The starting design was a 90-residue minibinder that laid its first helix and the following loop against the strands of a sporulation protein from Lachnospiraceae.

Target: MKKKRRNPGARVLEAMQIPPDLARRDCILTLCGGNEIYIENYRHILEYQEDEIRVLTKNGKVSVRGKRLAIISYTSDDMYITGQIQEIAIL

Starting binder: DSNKNERRFRRITARILNLLAKLWRKAGRKEILEGLPRNGSSKKAFFRWARRALAEIAADLGEEYEFDEEEDEEDFDEEAFIREMERLAA

Modelled complex:
């Protein structure tokens, strides 16, 4: 589905129609209990620490805070985090 | 100051993870990067994992990158490694 949103002052982008595969989809967070979280459609990893993992998304910066946090596996778009999850915030 | 060194390592760690993900996407594969050292592991352990991961990705890209675990860690040039990753990702 094409995204037909206009930004003020983005006249050139409107004329070109941004393809859907260039527009990042909404970030999806899937929390499983207090120990697992999947982040889908992230853009960039901002922080990777045992007490905080922070990523940039279409919807803002997402911060996962806790203890013994680790990225178990990841791709360019998705990641799987385990640990003792204490706080999830959209910054 | 130990907090300053930790913040510097935090920035390097995130940069390397982002570069590996970019290279993986450039290779056209959706394979999952695994085996990351635990948070708080030594910088040397993290760079060993990253160099091994790069060697695997380089093969998928048709590039040559050798990783020798016997290489002297005292002579490892972190900035040169990051620059090489950036060249491959370009």
């Amino acid at each position: 589905m094409k995204k037909k949103r206009r930004n003020p002052g983005a006249r050139v982008l409107e004329a070109m129609q941004i393809p859907p595969d260039l527009a990042r989809r909404d970030c999806i967070l899937t929390l499983c209990g207090g120990n697992e979280i999947y982040i889908e459609n992230y853009r960039h990893i901002l922080e990777y620490q045992e007490d905080e993992i922070r990523v940039l998304t279409k919807n803002g910066k997402v911060s996962v805070r806790g203890k013994r946090l680790a990225i178990i596996s990841y791709t360019s778009d998705d990641m799987y985090i385990t640990g003792q999850i204490q706080e999830i915030a959209i910054l | 100051d130990s907090n300053k060194n930790e913040r510097r390592f935090r920035r390097i760690t995130a940069r390397i993870l982002n570069l590996l993900a970019k290279l993986w996407r450039k290779a056209g594969r959706k394979e999952i990067l695994e085996g990351l050292p635990r948070n708080g592991s030594s910088k040397k352990a993290f760079f060993r994992w990253a160099r091994r991961a790069l060697a695997e990705i380089a093969a998928d890209l048709g590039e040559e990158y050798e990783f020798d675990e016997e290489e002297d860690e005292e002579d490892f040039d972190e900035e040169a490694f990051i620059r090489e990753m950036e060249r491959l990702a370009a």

The helix ran across target H44, I45, Y48 and Q49, while binder L17, L33 and L36 gathered around target Y74. All structures and outcomes here are model predictions, untested by experiment. Substitutions were always in the binder, each variant being built on the running best and compared with it.

The first variant combined R to T at position 10 with N to L at position 18. In the helix, R10 had hydrogen-bonded to target Q49, and N18 to target H44 and the I45 backbone. If tested, it should come out far behind the starting design. No reliable pose emerged; lost hydrogen bonding at either site could have been responsible.

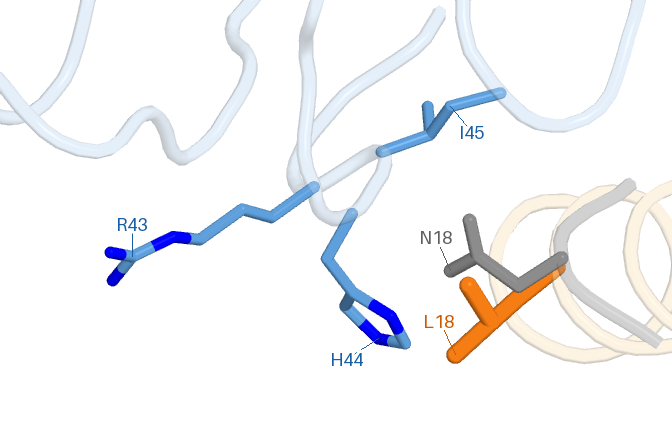
N to L at position 18, overlaid on the earlier pose by target R43, H44 and I45, with the old side chain gray, the new one orange and target residues blue. Each close-up shows one of several predicted models, with close polar atoms joined by dashes; some don't hold up in repeat predictions, and the text doesn't count them.

Next came L to F at loop position 33, where leucine had packed on target Y74 and shared a backbone hydrogen bond with it. In the model, this left the binder worse at binding. Phenylalanine kept both interactions, but binder A21 lost touch with Y74, perhaps because the larger ring disturbed nearby packing.

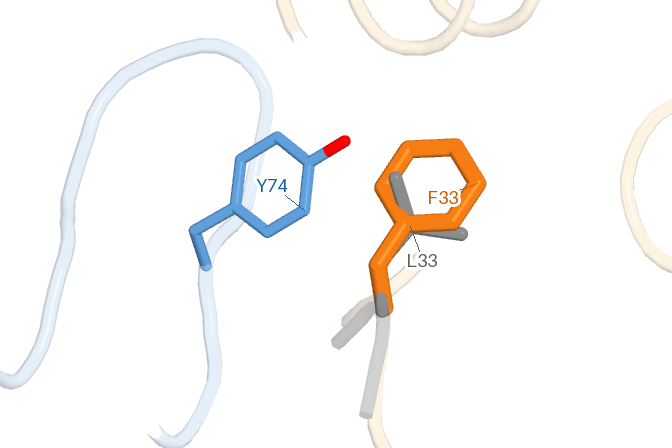
L to F at position 33, beside target Y74.

N to H at position 18 was paired with G to V at position 35. N18 had bonded to target H44 and I45, while G35, in the loop, had grazed target I72. All told, this variant was predicted to bind far more weakly. It had no dependable pose. Histidine may have missed asparagine's bonding geometry, or valine may have stiffened the loop.

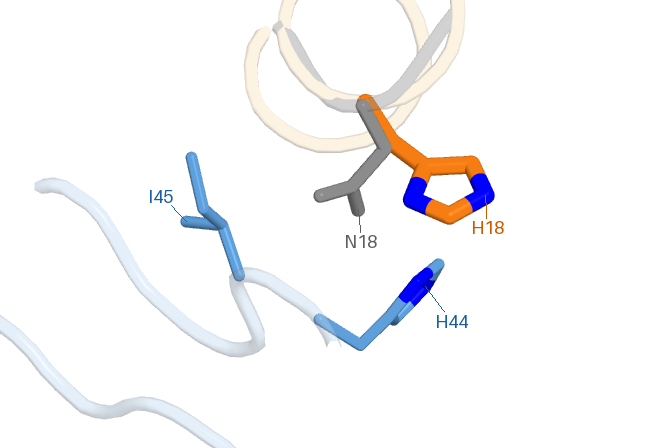
N to H at position 18, overlaid on the earlier pose by target H44 and I45.

L to A at position 20 shortened a helix residue that had only brushed target Y74. This probably made little difference to predicted binding. Alanine brushed Y74 too, suggesting that the leucine had contributed little.

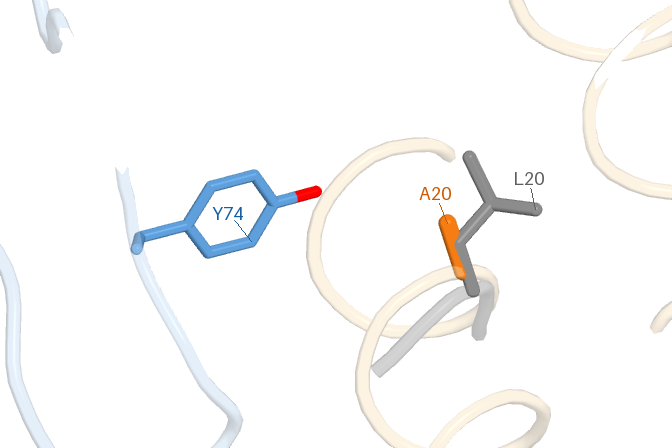
L to A at position 20 near target Y74, with the old binder overlaid on the new pose.

R to L at position 10 replaced the arginine that had packed on and bonded to target Q49. The variant was a far weaker predicted binder than the running best. It could not be placed with confidence, plausibly because leucine lacks the reach and polar tip for this site.

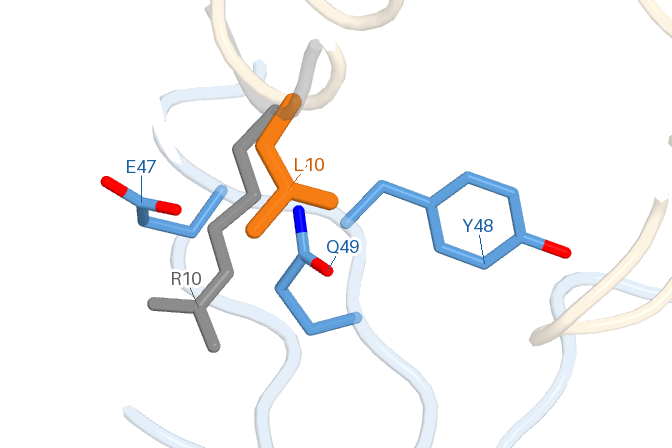
R to L at position 10, overlaid on the earlier pose by target E47, Y48 and Q49.

R to H at position 10 came with L to A at position 33, altering residues that had rested on target Q49 and Y74 respectively. With both engineered in, the target would be expected to find a much looser partner. The pose was uncertain, and shortening either side chain might explain that.

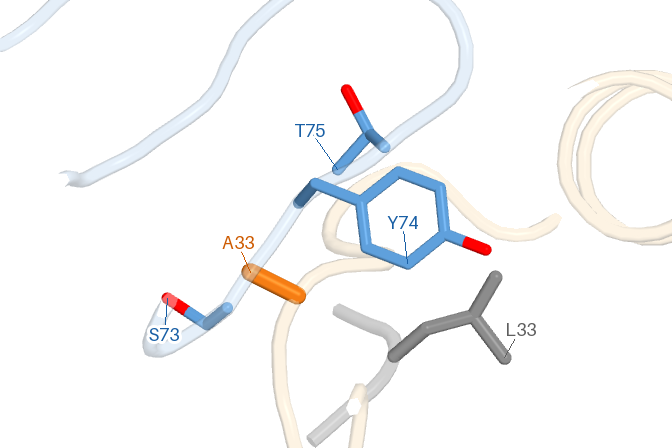
L to A at position 33, overlaid on the earlier pose by target S73, Y74 and T75.

T to A at position 13 changed a helix residue that had packed on target Y48. If tested, it should come out ahead, and it became the running best. Alanine made only glancing contact with Y48, so the gain may have come from its stronger helix preference or an easier fit. In this design, binder R10 formed a salt bridge with target E50.

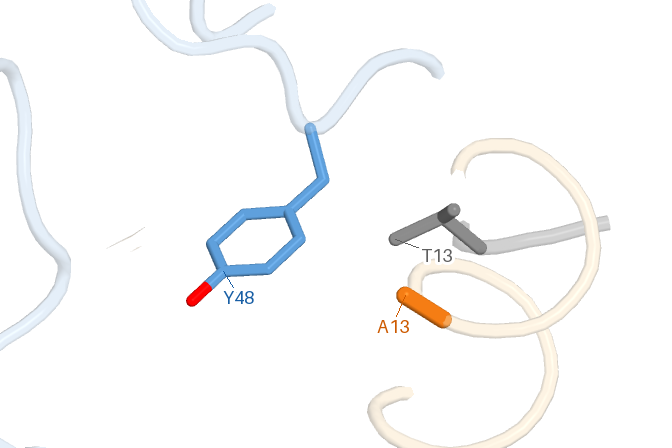
T to A at position 13, beside target Y48.

R to V at position 10 replaced the arginine lying on target Q49 and paired with E50. In the model, it left the binder worse at binding. Valine still touched Q49, and binder A14 gained contact with target I45, but the salt bridge vanished, again suggesting a preference for a long, positive side chain.

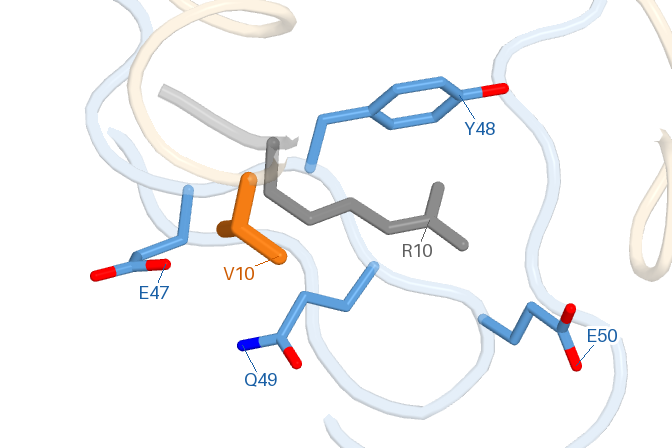
R to V at position 10, near target Y48, Q49 and E50.

R to I at position 25 was combined with G to Y at position 40, both in the loop. R25 had hydrogen-bonded to target S76 and paired with D77, though close to the like-charged target R24; G40 had skimmed target E50. Overall, the variant was predicted to bind much more weakly. Isoleucine kept only packing on S76, while tyrosine lay against target Y48, E50 and A70. The pose shifted, and binder N39 lost its hold on Y48 and Q49. The new packing apparently could not repay the disruption.

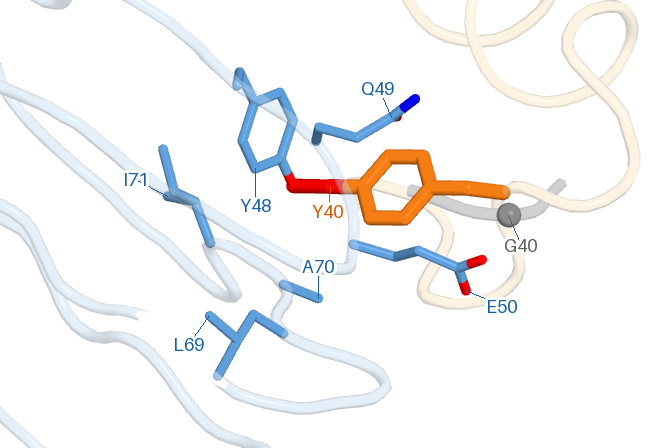
G to Y at position 40, near target Y48, E50 and A70.

R to Q at position 10 accompanied L to Q at position 33. R10 had engaged target Q49 and E50, and L33 target Y74. Together they probably impaired binding severely, according to the model. Q10 stayed on Q49 without the salt bridge, and Q33 kept the backbone bond but stopped packing on Y74. Either loss could have mattered, despite binder W24 now reaching Y74.

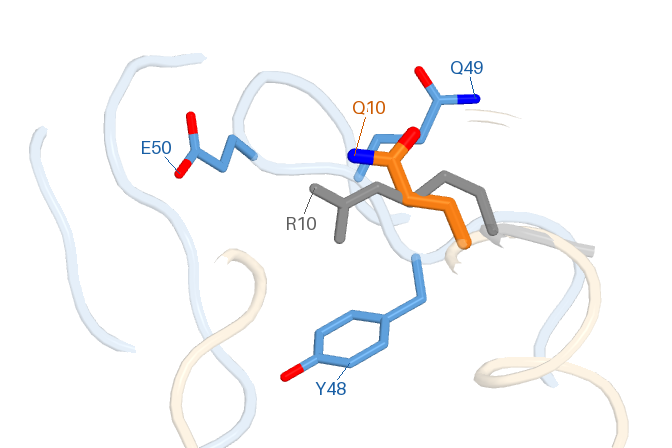
R to Q at position 10, near target Y48, Q49 and E50.

E to D at position 34 trimmed a loop residue that had scarcely met target I72 and S73. This variant was a much weaker predicted binder than the running best. No trustworthy pose was found, and such marginal contacts did not explain why.

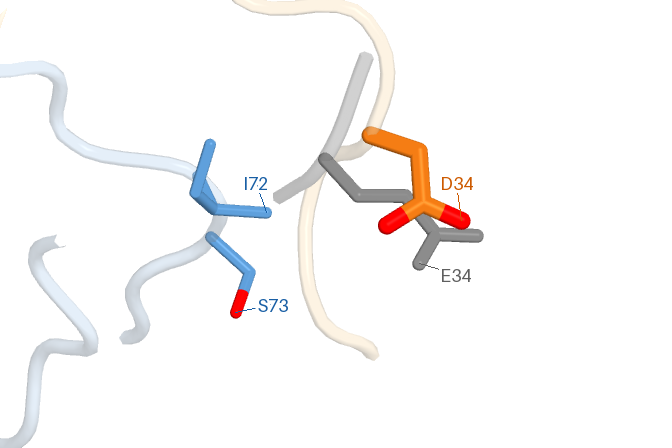
E to D at position 34, near target I72 and S73.

R to I at position 25 was then paired with L to E at position 33. The old residues had held target S76 and D77, and target Y74, respectively. The target would be expected to find this a far looser partner. The model settled on no clear pose. Placing a charge at the hydrophobic Y74 contact was a plausible cause, as was losing the D77 salt bridge.

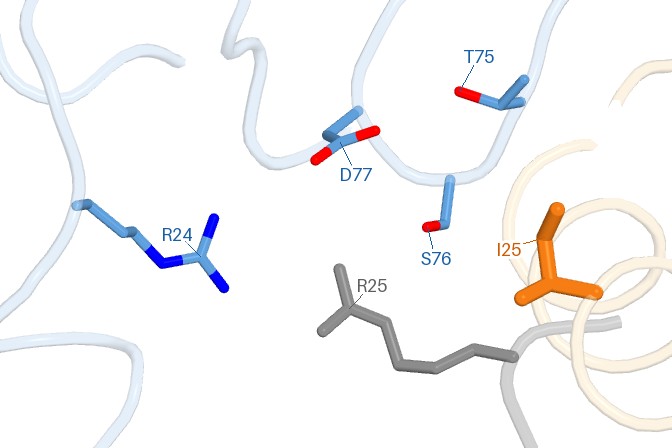
R to I at position 25, near target R24, S76 and D77.

A to L at position 13 came with I to Y at position 32. A13 had grazed target Y48, and I32, in the loop, had packed on target S73, Y74 and T75. If tested, the pair should fall far behind the running best. Its placement was unreliable, possibly because one or both larger side chains crowded the interface.

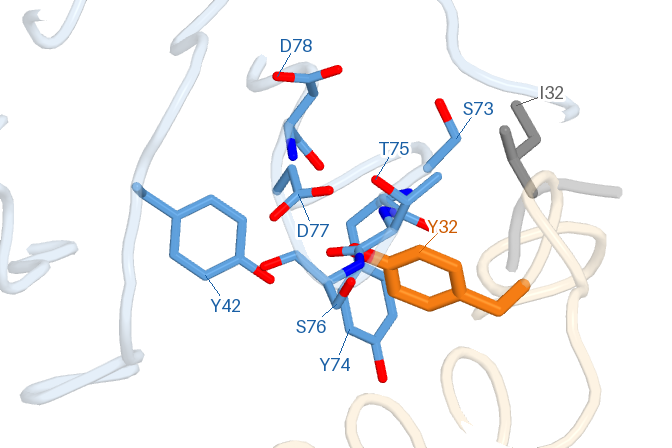
I to Y at position 32, overlaid on the earlier pose by target S73, Y74 and T75.

N to A at position 18 removed the amide that had bonded to target H44 and the I45 backbone. In the model, this left the binder far worse at binding. It adopted a different pose, with A18 on target Y48, suggesting that the asparagine had held the helix in register.

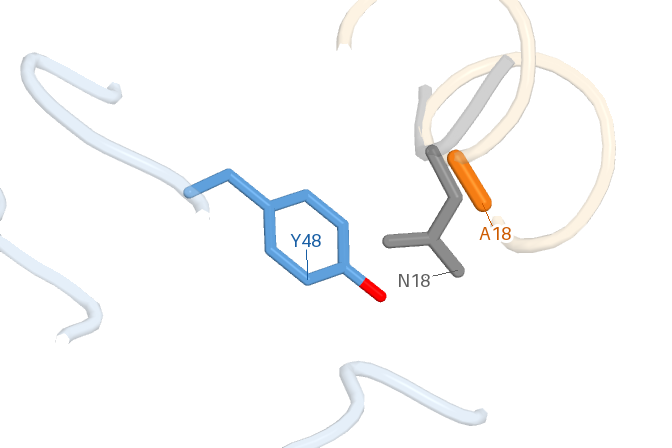
N to A at position 18 near target Y48, with the old binder overlaid on the new pose.

G to S at position 35 was joined by F to L at position 46. G35 had brushed target I72, while F46, in the second helix, had no persistent target contact. All told, the variant was predicted to bind far more weakly. The pose changed, and neither new residue steadily touched the target, so any effect was probably indirect, through loop shape or binder packing.

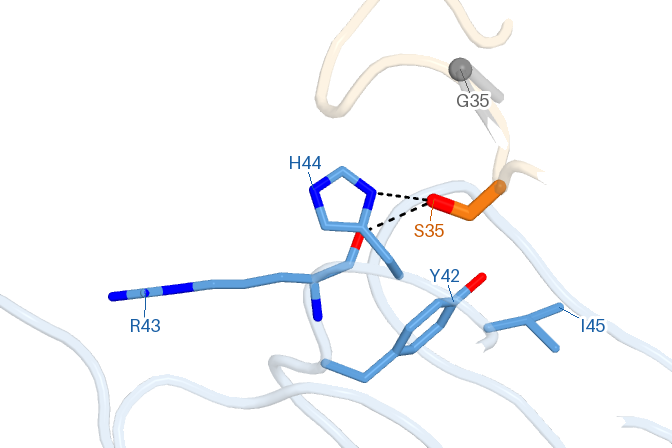
G to S at position 35 near target H44 and I45, with the old binder overlaid on the new pose.

I to K at position 32 was combined with L to F at position 33. I32 had covered target S73, Y74 and T75, and L33 had packed on and bonded to Y74. The pair probably improved predicted binding, and became the running best. Lysine kept S73 and T75 but left Y74, while phenylalanine retained both Y74 interactions. Binder R10 gained contact with target Y48, although binder N39 lost its hold on Y48 and Q49. Since F33 alone had fared worse, lysine may have made room for the ring, but A13 was also present this time.

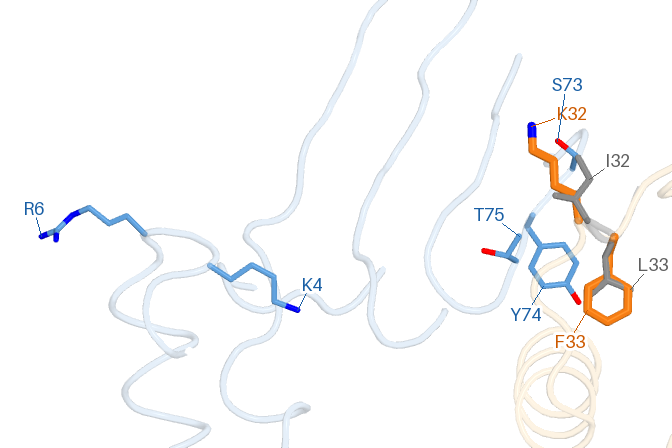
I to K at position 32 and L to F at position 33, beside target S73, Y74 and T75.

A to P at position 21 came with E to K at position 31. A21, in the first helix, had packed on target S76, and E31, in the loop, had skimmed target T75. This variant was a stronger predicted binder than the running best, and replaced it. Proline spread across target Y74, T75 and S76, while K31 only grazed Y74 and T75. Binder K30 reached target D77 and binder R38 engaged target R68 and A70, while binder R25 lost its bond to S76. Broader packing or a reshaped loop may have helped, but neither substitution was tried alone.

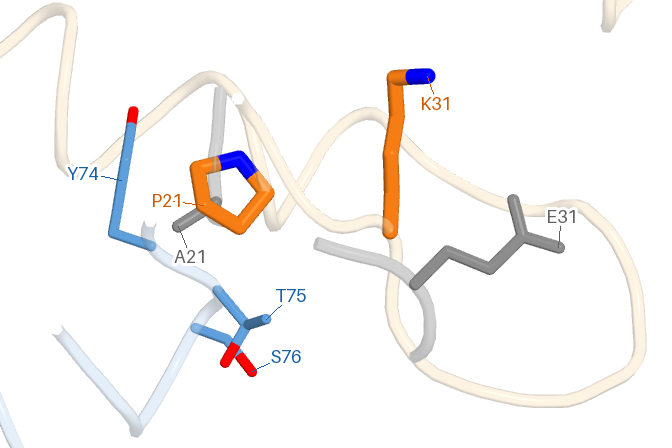
A to P at position 21 and E to K at position 31, beside target Y74, T75 and S76.

That design was the overall best, carrying A13, P21, K31, K32 and F33. It had a confidently modelled interface and was predicted to bind far better than the start.

Final binder: DSNKNERRFRRIAARILNLLPKLWRKAGRKKKFEGLPRNGSSKKAFFRWARRALAEIAADLGEEYEFDEEEDEEDFDEEAFIREMERLAA

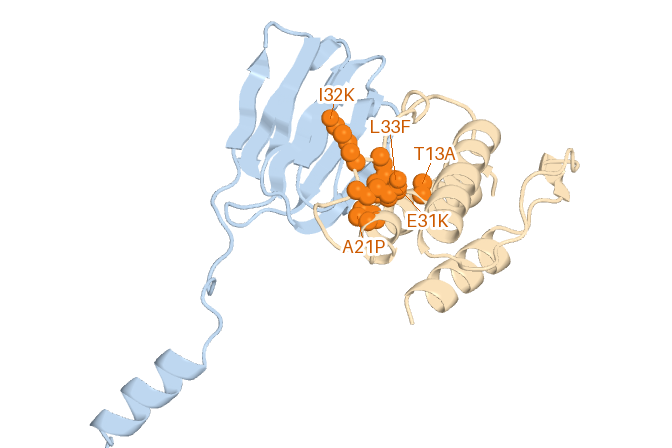
The final complex, with the target pale blue, the binder pale orange and side chains that differ from the start as orange spheres.

For this target, the predictions favored nonpolar packing around its Y74, supplied in the end by binder L17, P21, F33, L36 and W49, with a backbone hydrogen bond from position 33. On the binder's helix, they favored arginine at 10 beside target Y48 and Q49, small alanine at 13, and asparagine at 18 for target H44 and the I45 backbone. In its loop, K30 paired with target D77, K32 lay on target S73 and T75, and R38 and N39 bonded to the target backbone.

The modelled results argued against replacing binder R10 or N18, shortening E34, or introducing F33 alone. Small or polar residues at 33, extra bulk at 13 or 40, tyrosine at 32, isoleucine at 25 and loss of G35 also looked unfavorable, though each was seen only alongside another substitution.